The target is a DNA mismatch repair protein from Microbacterium, possibly a single domain of it.

Target sequence: MQILERDTPTFDLPPWVRLTRAAPTLWRVADADGRPLGHVRAIASGDEWSFRAERYHGGTRSFRSLGEFWAVSDAFDCLRYQR

Starting minibinder sequence: LEEEEEEEEEEEEDELLLRYYIRKFLKTANQAKKNGLGGMSKRTLRMMYQMASQILKILRRMRRR

Predicted starting complex, target first:
């Protein structure tokens, strides 16, 4: 298998996170109940990765960037932070 | 109609994001204080700079509303 030679980030997942990979560097994020929260996108920045949290707005059928994070766990926390 | 709802959602989201980034910035600073500020990693400094930059962007956006 040669498809894994690309630099792809690995994640330590919190127990509440449910990920579905939608593209090589894009994941759909859901909570433990399966409720969709949005996307996390890995962005190459030099020889490192940063992670963009994107929230889906169902009424407009669009995603809005919530910012970029050096730690993926911060992107997940950002998507869950509603209160 | 839909544009009004979208604008209200974005304003509420900006207030929530502002609280999130300020809270995260302070949490990161407190962790660095516990570890000794002289030993702060380049990664931690970049994270704090990024959070401060986002806070400023959000504040400028809220001021224009």
């Amino acid at each position: 298998m040669q498809i894994l030679e690309r630099d792809t980030p690995t994640f330590d997942l919190p127990p509440w996170v449910r990920l579905t990979r939608a593209a090589p560097t894009l994941w759909r994020v859901a909570d433990a109940d399966g409720r969709p929260l949005g996307h996390v996108r890995a962005i190459a920045s030099g020889d490192e990765w940063s992670f963009r949290a994107e929230r889906y707005h169902g009424g407009t059928r669009s995603f809005r960037s919530l910012g970029e994070f050096w730690a993926v766990s911060d992107a997940f926390d950002c998507l869950r932070y509603q209160r | 109609l839909e544009e009004e709802e979208e604008e209200e959602e974005e304003e509420e989201e900006d207030e929530l994001l502002l609280r999130y980034y300020i809270r995260k910035f302070l949490k990161t600073a407190n962790q660095a204080k516990k570890n000794g500020l002289g030993g702060m990693s380049k990664r931690t400094l970049r994270m704090m700079y990024q959070m401060a930059s986002q806070i400023l962007k959000i504040l400028r956006r809220m001021r224009r509303r």

Every structure and outcome described here is a computational prediction, untested by experiment.

## Round 1: E13Q

Replacing E13, in the binder's first helix, with glutamine gives a design that ranks worse than the start. E13 forms salt bridges with target R55 and R64, hydrogen bonds to target H57, and lies against target R64 and L66. With Q13, the model cannot place the binder with confidence. Glutamine has nearly the shape of glutamate but no charge, which suggests that the charge matters between these two arginines. E13 stays.

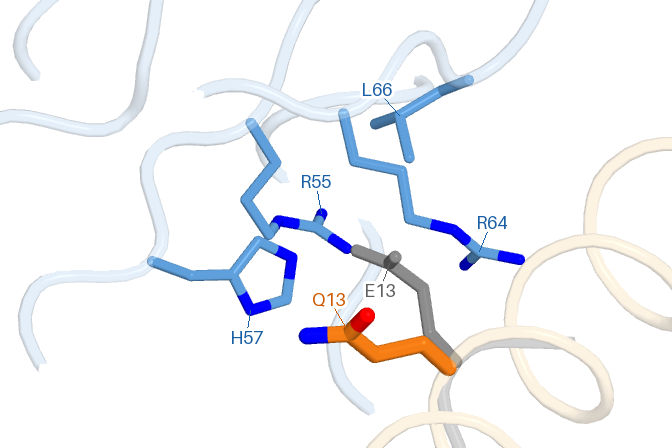
E13Q laid onto the earlier design's pose, with the old side chain in gray, the new one in orange, and target R55, H57, R64 and L66 in blue. Each close-up shows one of several predicted models, with close polar atoms joined by dashes; a bond that most other predictions lack is treated as absent in the text.

## Round 2: L16R

With L16R, also in the first helix, the design is far more likely to bind, by the model. The leucine rests against target Y81 and Q82, whereas the arginine hydrogen bonds to Q82. Elsewhere, binder E6 gains a hydrogen bond and packing with target H57, and binder E13 stops packing against target R64. The new polar contacts seem to outweigh the cost of bringing a positive charge near target R55. This variant becomes the best design so far.

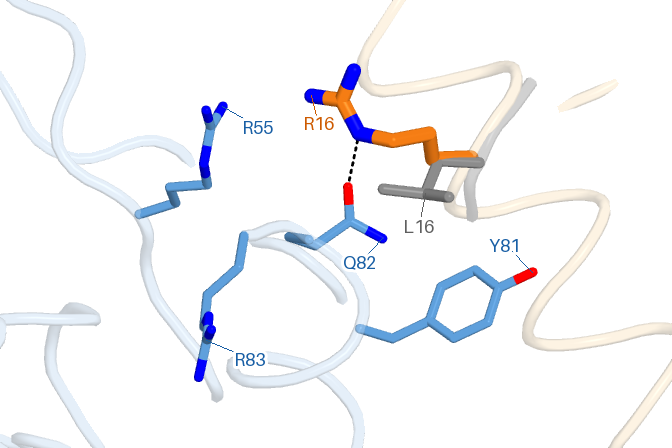
L16R beside target R55, Y81, Q82 and R83.

## Round 3: E10D

The replacement E10D is far inferior by the score to the best design so far. E10, in the first helix, lies along target R64, and the aspartate variant has no reliable predicted placement. Aspartate keeps the charge but is one methylene shorter, so lost reach is a plausible cause, as is its weaker tendency to form a helix. E10 is retained.

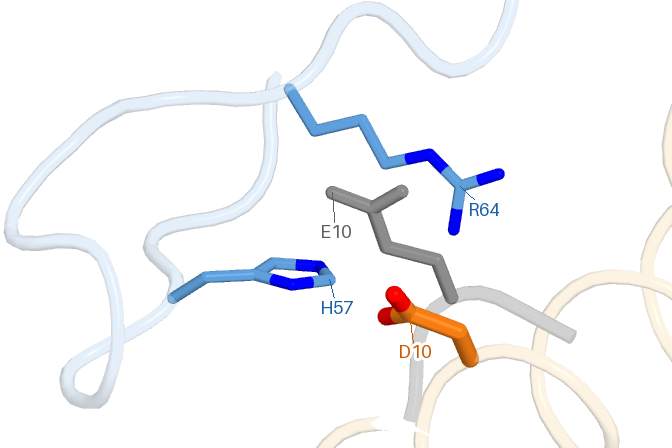
E10D with target H57 and R64.

## Round 4: L17Y

L17Y underperforms by a wide margin in silico and is discarded. From the first helix, L17 makes close contact with target L66 and Q82. The tyrosine variant yields no trustworthy complex, so its contacts cannot be read. A large ring with a polar hydroxyl may be a poor fit for a space that accommodates leucine.

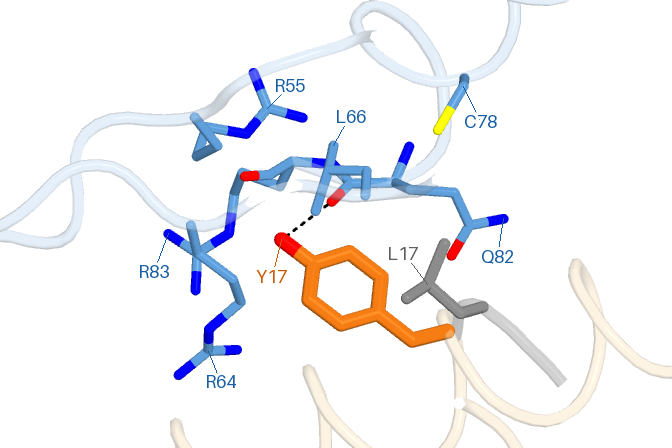
L17Y among target residues including L66, C78 and Q82.

## Round 5: E9I

The E9I variant ranks worse than the best design so far. Glutamate and isoleucine alike only graze target H57 from this first-helix position, so the local contacts explain little. Farther away, binder E6 loses its packing against target H57, and binder R16 loses its hydrogen bond to target Q82. The cost may therefore be indirect, through a small shift in how the helix sits. E9 stays.

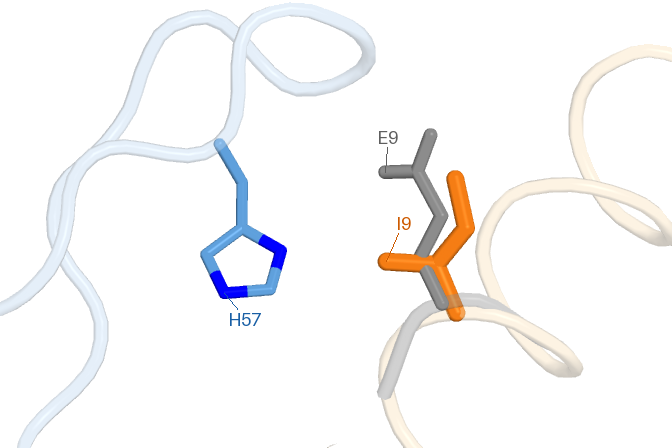
E9I next to target H57.

## Round 6: L17I

L17I makes the design far less likely to bind, by the model. Where leucine fits against target L66 and Q82, its isomer leaves the binder's position uncertain. The two side chains match in size and are both hydrophobic, but isoleucine branches closer to the backbone. This points to shape as a requirement at position 17, and leucine is kept.

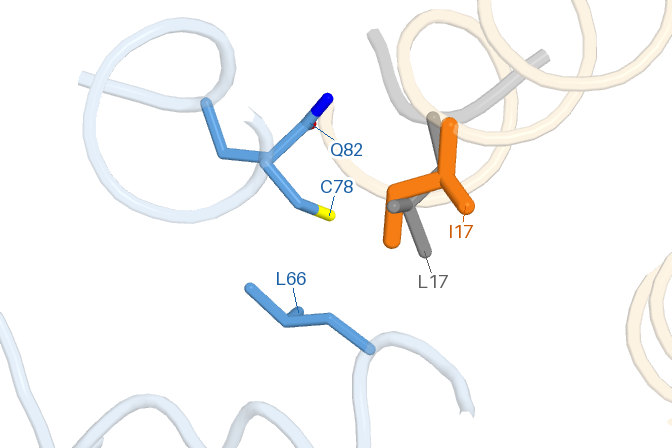
L17I with target L66, C78 and Q82.

## Round 7: R23M

R23M, farther along the first helix, outperforms the best design so far in silico. The arginine only brushes target Y81, while the methionine settles against it, and binder R16 gains packing with target Q82. A flexible, nonpolar side chain can mold itself to an aromatic ring, which probably accounts for the gain. R23M is carried forward with L16R.

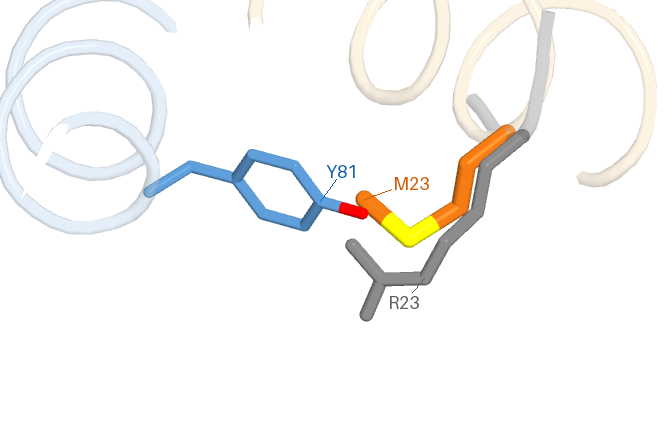
R23M beside target Y81.

## Round 8: R16P

Proline in place of binder R16 ranks far worse. In the best design so far, R16 lies against target Y81 and Q82 and hydrogen bonds to both the side chain and the backbone of Q82. No dependable complex emerges with P16. Proline cannot donate those bonds, and it also lacks the backbone NH needed within a helix, so it may damage both the contact and the structure beneath. R16 remains.

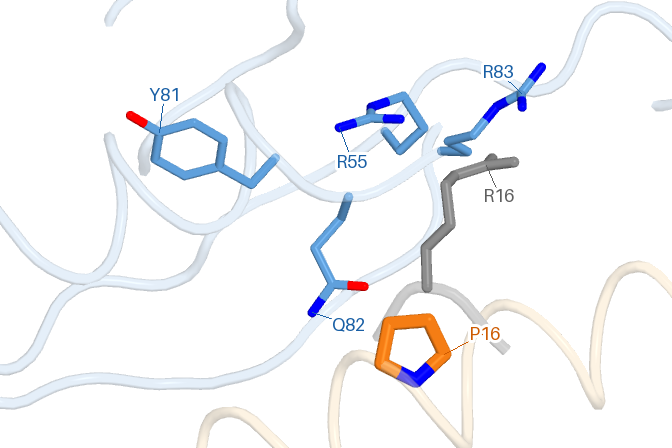
R16P with target R55, Y81, Q82 and R83.

## Round 9: L17A

By the score, L17A is far inferior to the best design so far. L17 makes a hydrophobic contact with target L66, and with alanine the model finds no convincing way to seat the binder. A lone methyl group probably cannot fill the same space. Since larger, smaller and differently branched side chains all fare poorly, a close steric fit is the simplest reading. L17 stays.

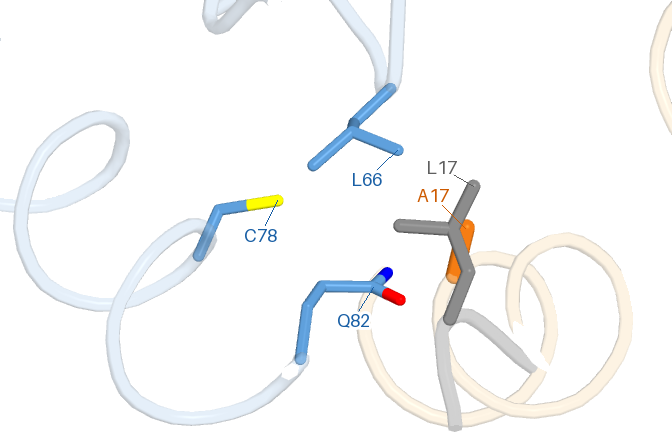
L17A near target L66, C78 and Q82.

## Round 10: E13Q

E13Q, now made in the design carrying L16R and R23M, underperforms greatly in silico. Here E13 pairs with target R55 and R64, hydrogen bonds to target H57, and packs against target H57 and L66. As in round 1, the glutamine variant cannot be placed reliably. The gains around target Y81 and Q82 apparently do not compensate for the missing charge, and the replacement is dropped.

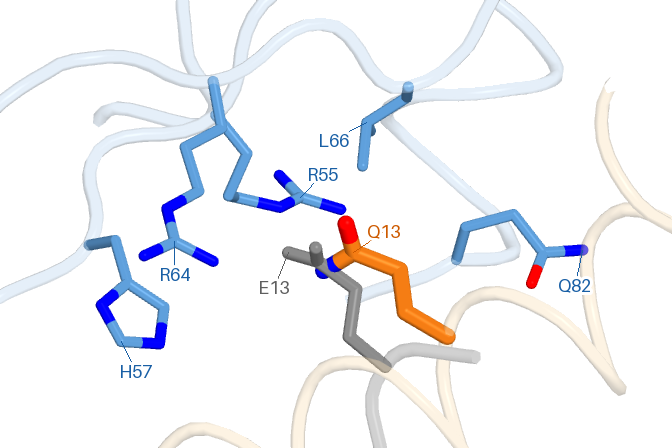
E13Q among target R55, H57, R64, L66 and Q82.

## Round 11: D14L

The D14L variant is much less likely to bind, by the model. D14, in the first helix, forms a salt bridge with target R64, the arginine that binder E10 and E13 also contact. With leucine, the predicted arrangement of the two chains is uncertain. A hydrocarbon side chain offers an arginine no opposite charge, so the lost salt bridge is the likely cause. D14 is retained.

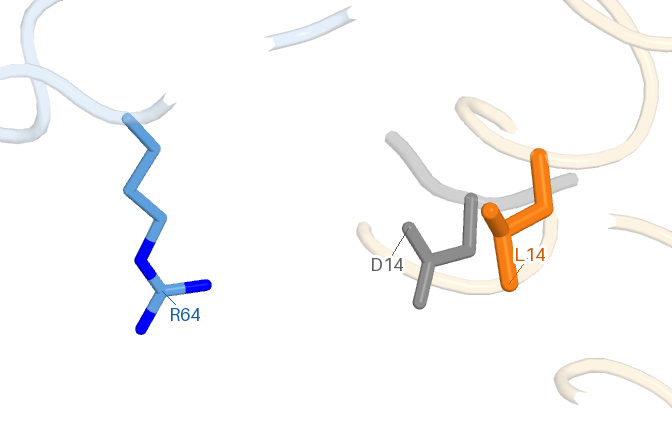
D14L beside target R64.

## Round 12: D14G

D14G ranks far worse than the best design so far and is set aside. Glycine removes the carboxylate that pairs with target R64, and again no credible complex results. It may also loosen the helix. Leucine favors helices and fares poorly too, however, so the missing acid is the explanation that covers both replacements.

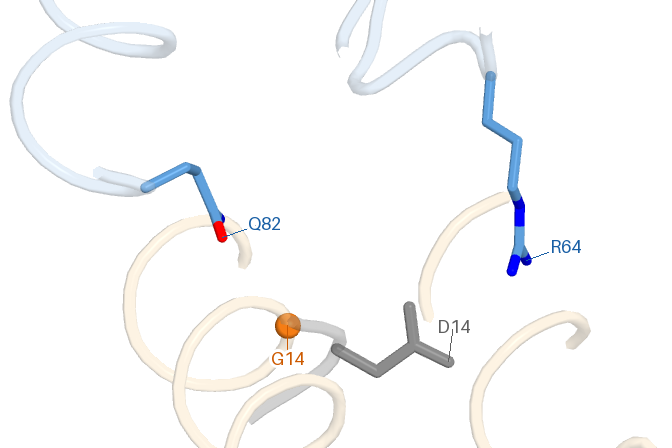
D14G with target R64 and Q82.

## Round 13: E13P

With E13P, the design is far inferior by the score. Proline can make neither the salt bridges to target R55 and R64 nor the hydrogen bond to target H57, and the model does not settle on a binding mode. Distortion of the first helix may contribute, although the glutamine results suggest that losing the charge is harmful in itself. E13 stays.

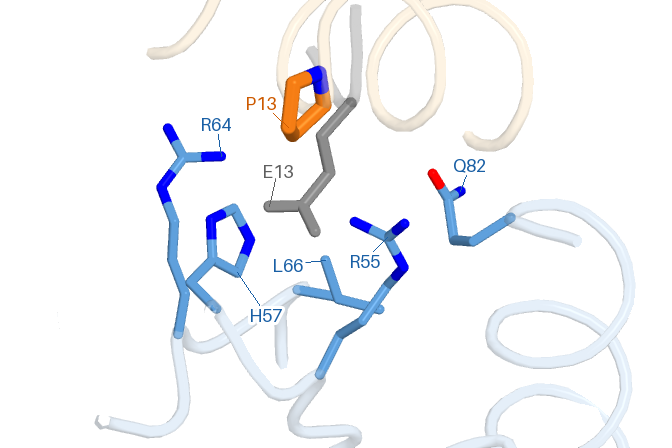
E13P laid onto the earlier design's pose, with target R55, H57, R64, L66 and Q82.

## Round 14: Q50Y

Q50Y, in the binder's second helix, underperforms the best design so far in silico. Q50 hydrogen bonds to the backbone of target E68, and tyrosine keeps that bond while adding one to the E68 side chain. Binder R43 also gains a salt bridge with target E48 and packing against target W70. However, binder R16 loses its hydrogen bond to the side chain of target Q82, as in round 5. That loss may outweigh the additions, but the contacts do not clearly explain the result. Q50 is kept.

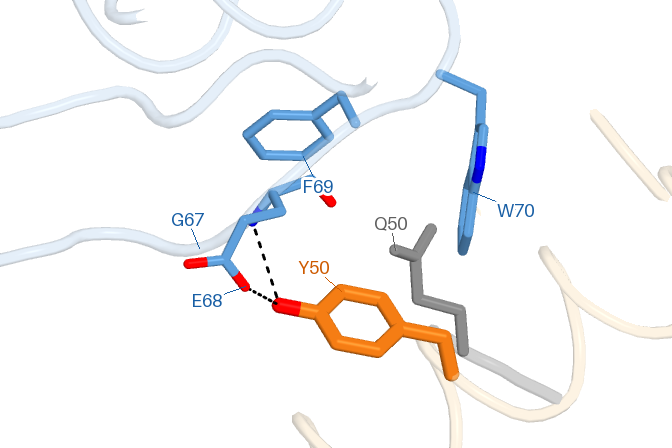
Q50Y alongside target G67, E68, F69 and W70.

## Round 15: M51F

M51F, in the second helix, is superior by the score to the best design so far. The methionine has no consistent contact with the target, whereas phenylalanine packs against target F69. Binder E9 also gains packing with target H57. Binder Y20 and Y21 already meet target F69, so the new ring plausibly extends an aromatic cluster and covers more nonpolar surface. M51F is carried forward with L16R and R23M.

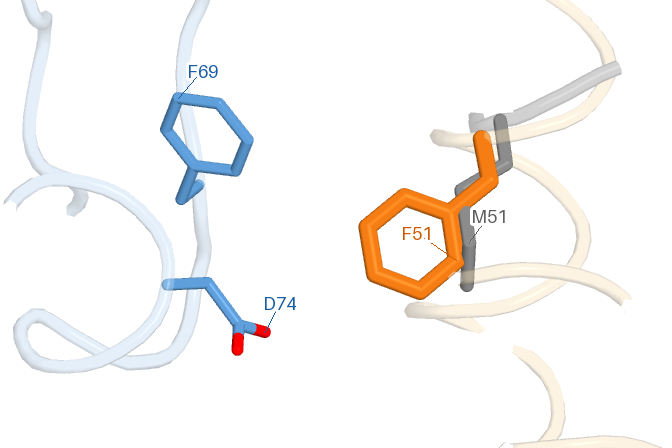
M51F with target F69 and D74.

## Round 16: L17H

Histidine in place of binder L17 leaves the design far less likely to bind, by the model. The leucine sits against target L66, while the variant has no well-defined position on the target. A flat, polar imidazole ring reproduces neither the shape nor the hydrophobicity of leucine, in keeping with the close fit inferred earlier. L17 remains.

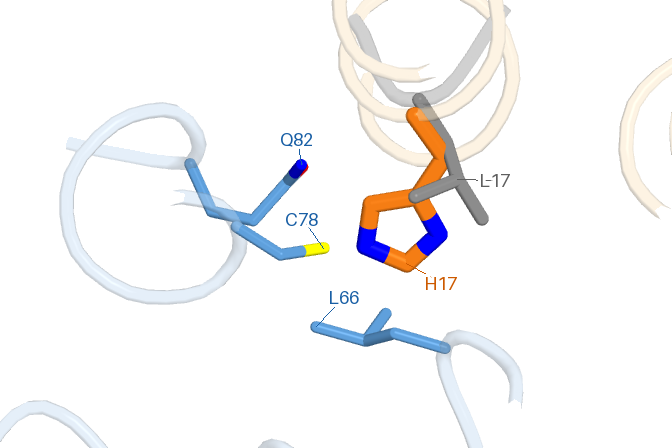
L17H laid onto the earlier design's pose, near target L66, C78 and Q82.

## Round 17: Q54N

Q54N, in the second helix, ranks far worse than the best design so far. Q54 makes only glancing contact with target G67, and the shorter asparagine hydrogen bonds to the backbone of target E68. Binder E10 gains a salt bridge with target R64, and binder Q50 gains packing with target E68 and W70. Meanwhile, binder E9, R16 and R19 lose their packing against target H57, Q82 and Y81, respectively. The second helix may draw closer at the expense of the first, though this hardly explains so large a drop. Q54 stays.

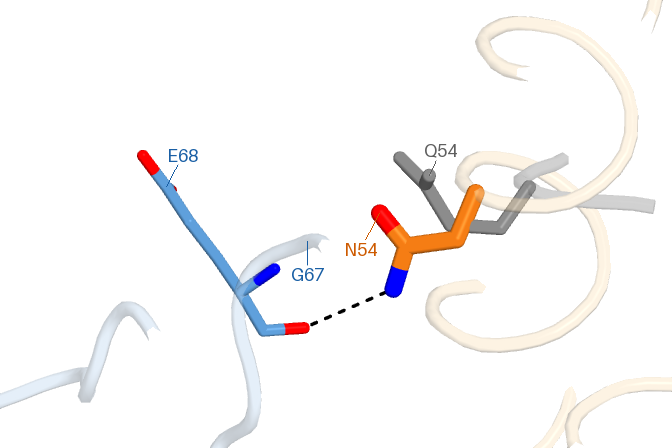
Q54N beside target G67 and E68.

## The final design and what the target favors

The best design overall is that of round 15, which carries L16R, R23M and M51F. It ranks far better than the start, and its interface is predicted with confidence.

Final sequence: LEEEEEEEEEEEEDERLLRYYIMKFLKTANQAKKNGLGGMSKRTLRMMYQFASQILKILRRMRRR

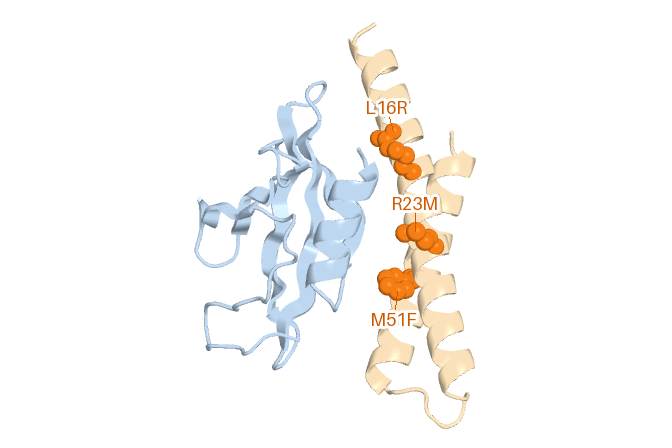
The whole final complex, with the target in pale blue, the binder in pale orange, and the side chains introduced by L16R, R23M and M51F as orange spheres.

The predictions favor a binder that presents acidic side chains to target R55, H57 and R64. Glutamate at binder position 13 reaches all of these residues, aspartate at 14 pairs with target R64, and glutamate at 10 is preferred to the shorter aspartate. Binder E6 and E9 extend this acidic face around target H57. Next to it, position 17 favors leucine against target L66 over tyrosine, isoleucine, alanine or histidine.

At target Y81 and Q82, the model prefers a long hydrogen bond donor, arginine, at binder position 16 and a nonpolar methionine at 23. Target F69 favors an aromatic partner at binder position 51, alongside binder Y20 and Y21. Those tyrosines are never varied, so their importance is inferred from contacts alone. The same holds for the salt bridges from binder K24 to target D74 and from binder R46 to target E48, and for the packing of binder R46 and M47 against target W70.

The predictions argue against neutralizing or shortening the acids tested, reshaping binder L17, and putting proline or glycine at contact positions in the first helix. They also caution against judging a replacement by its new hydrogen bonds. Tyrosine at binder position 50 and asparagine at 54 each add a bond to target E68, yet both coincide with lost contacts on the first helix, and the model prefers glutamine at both positions.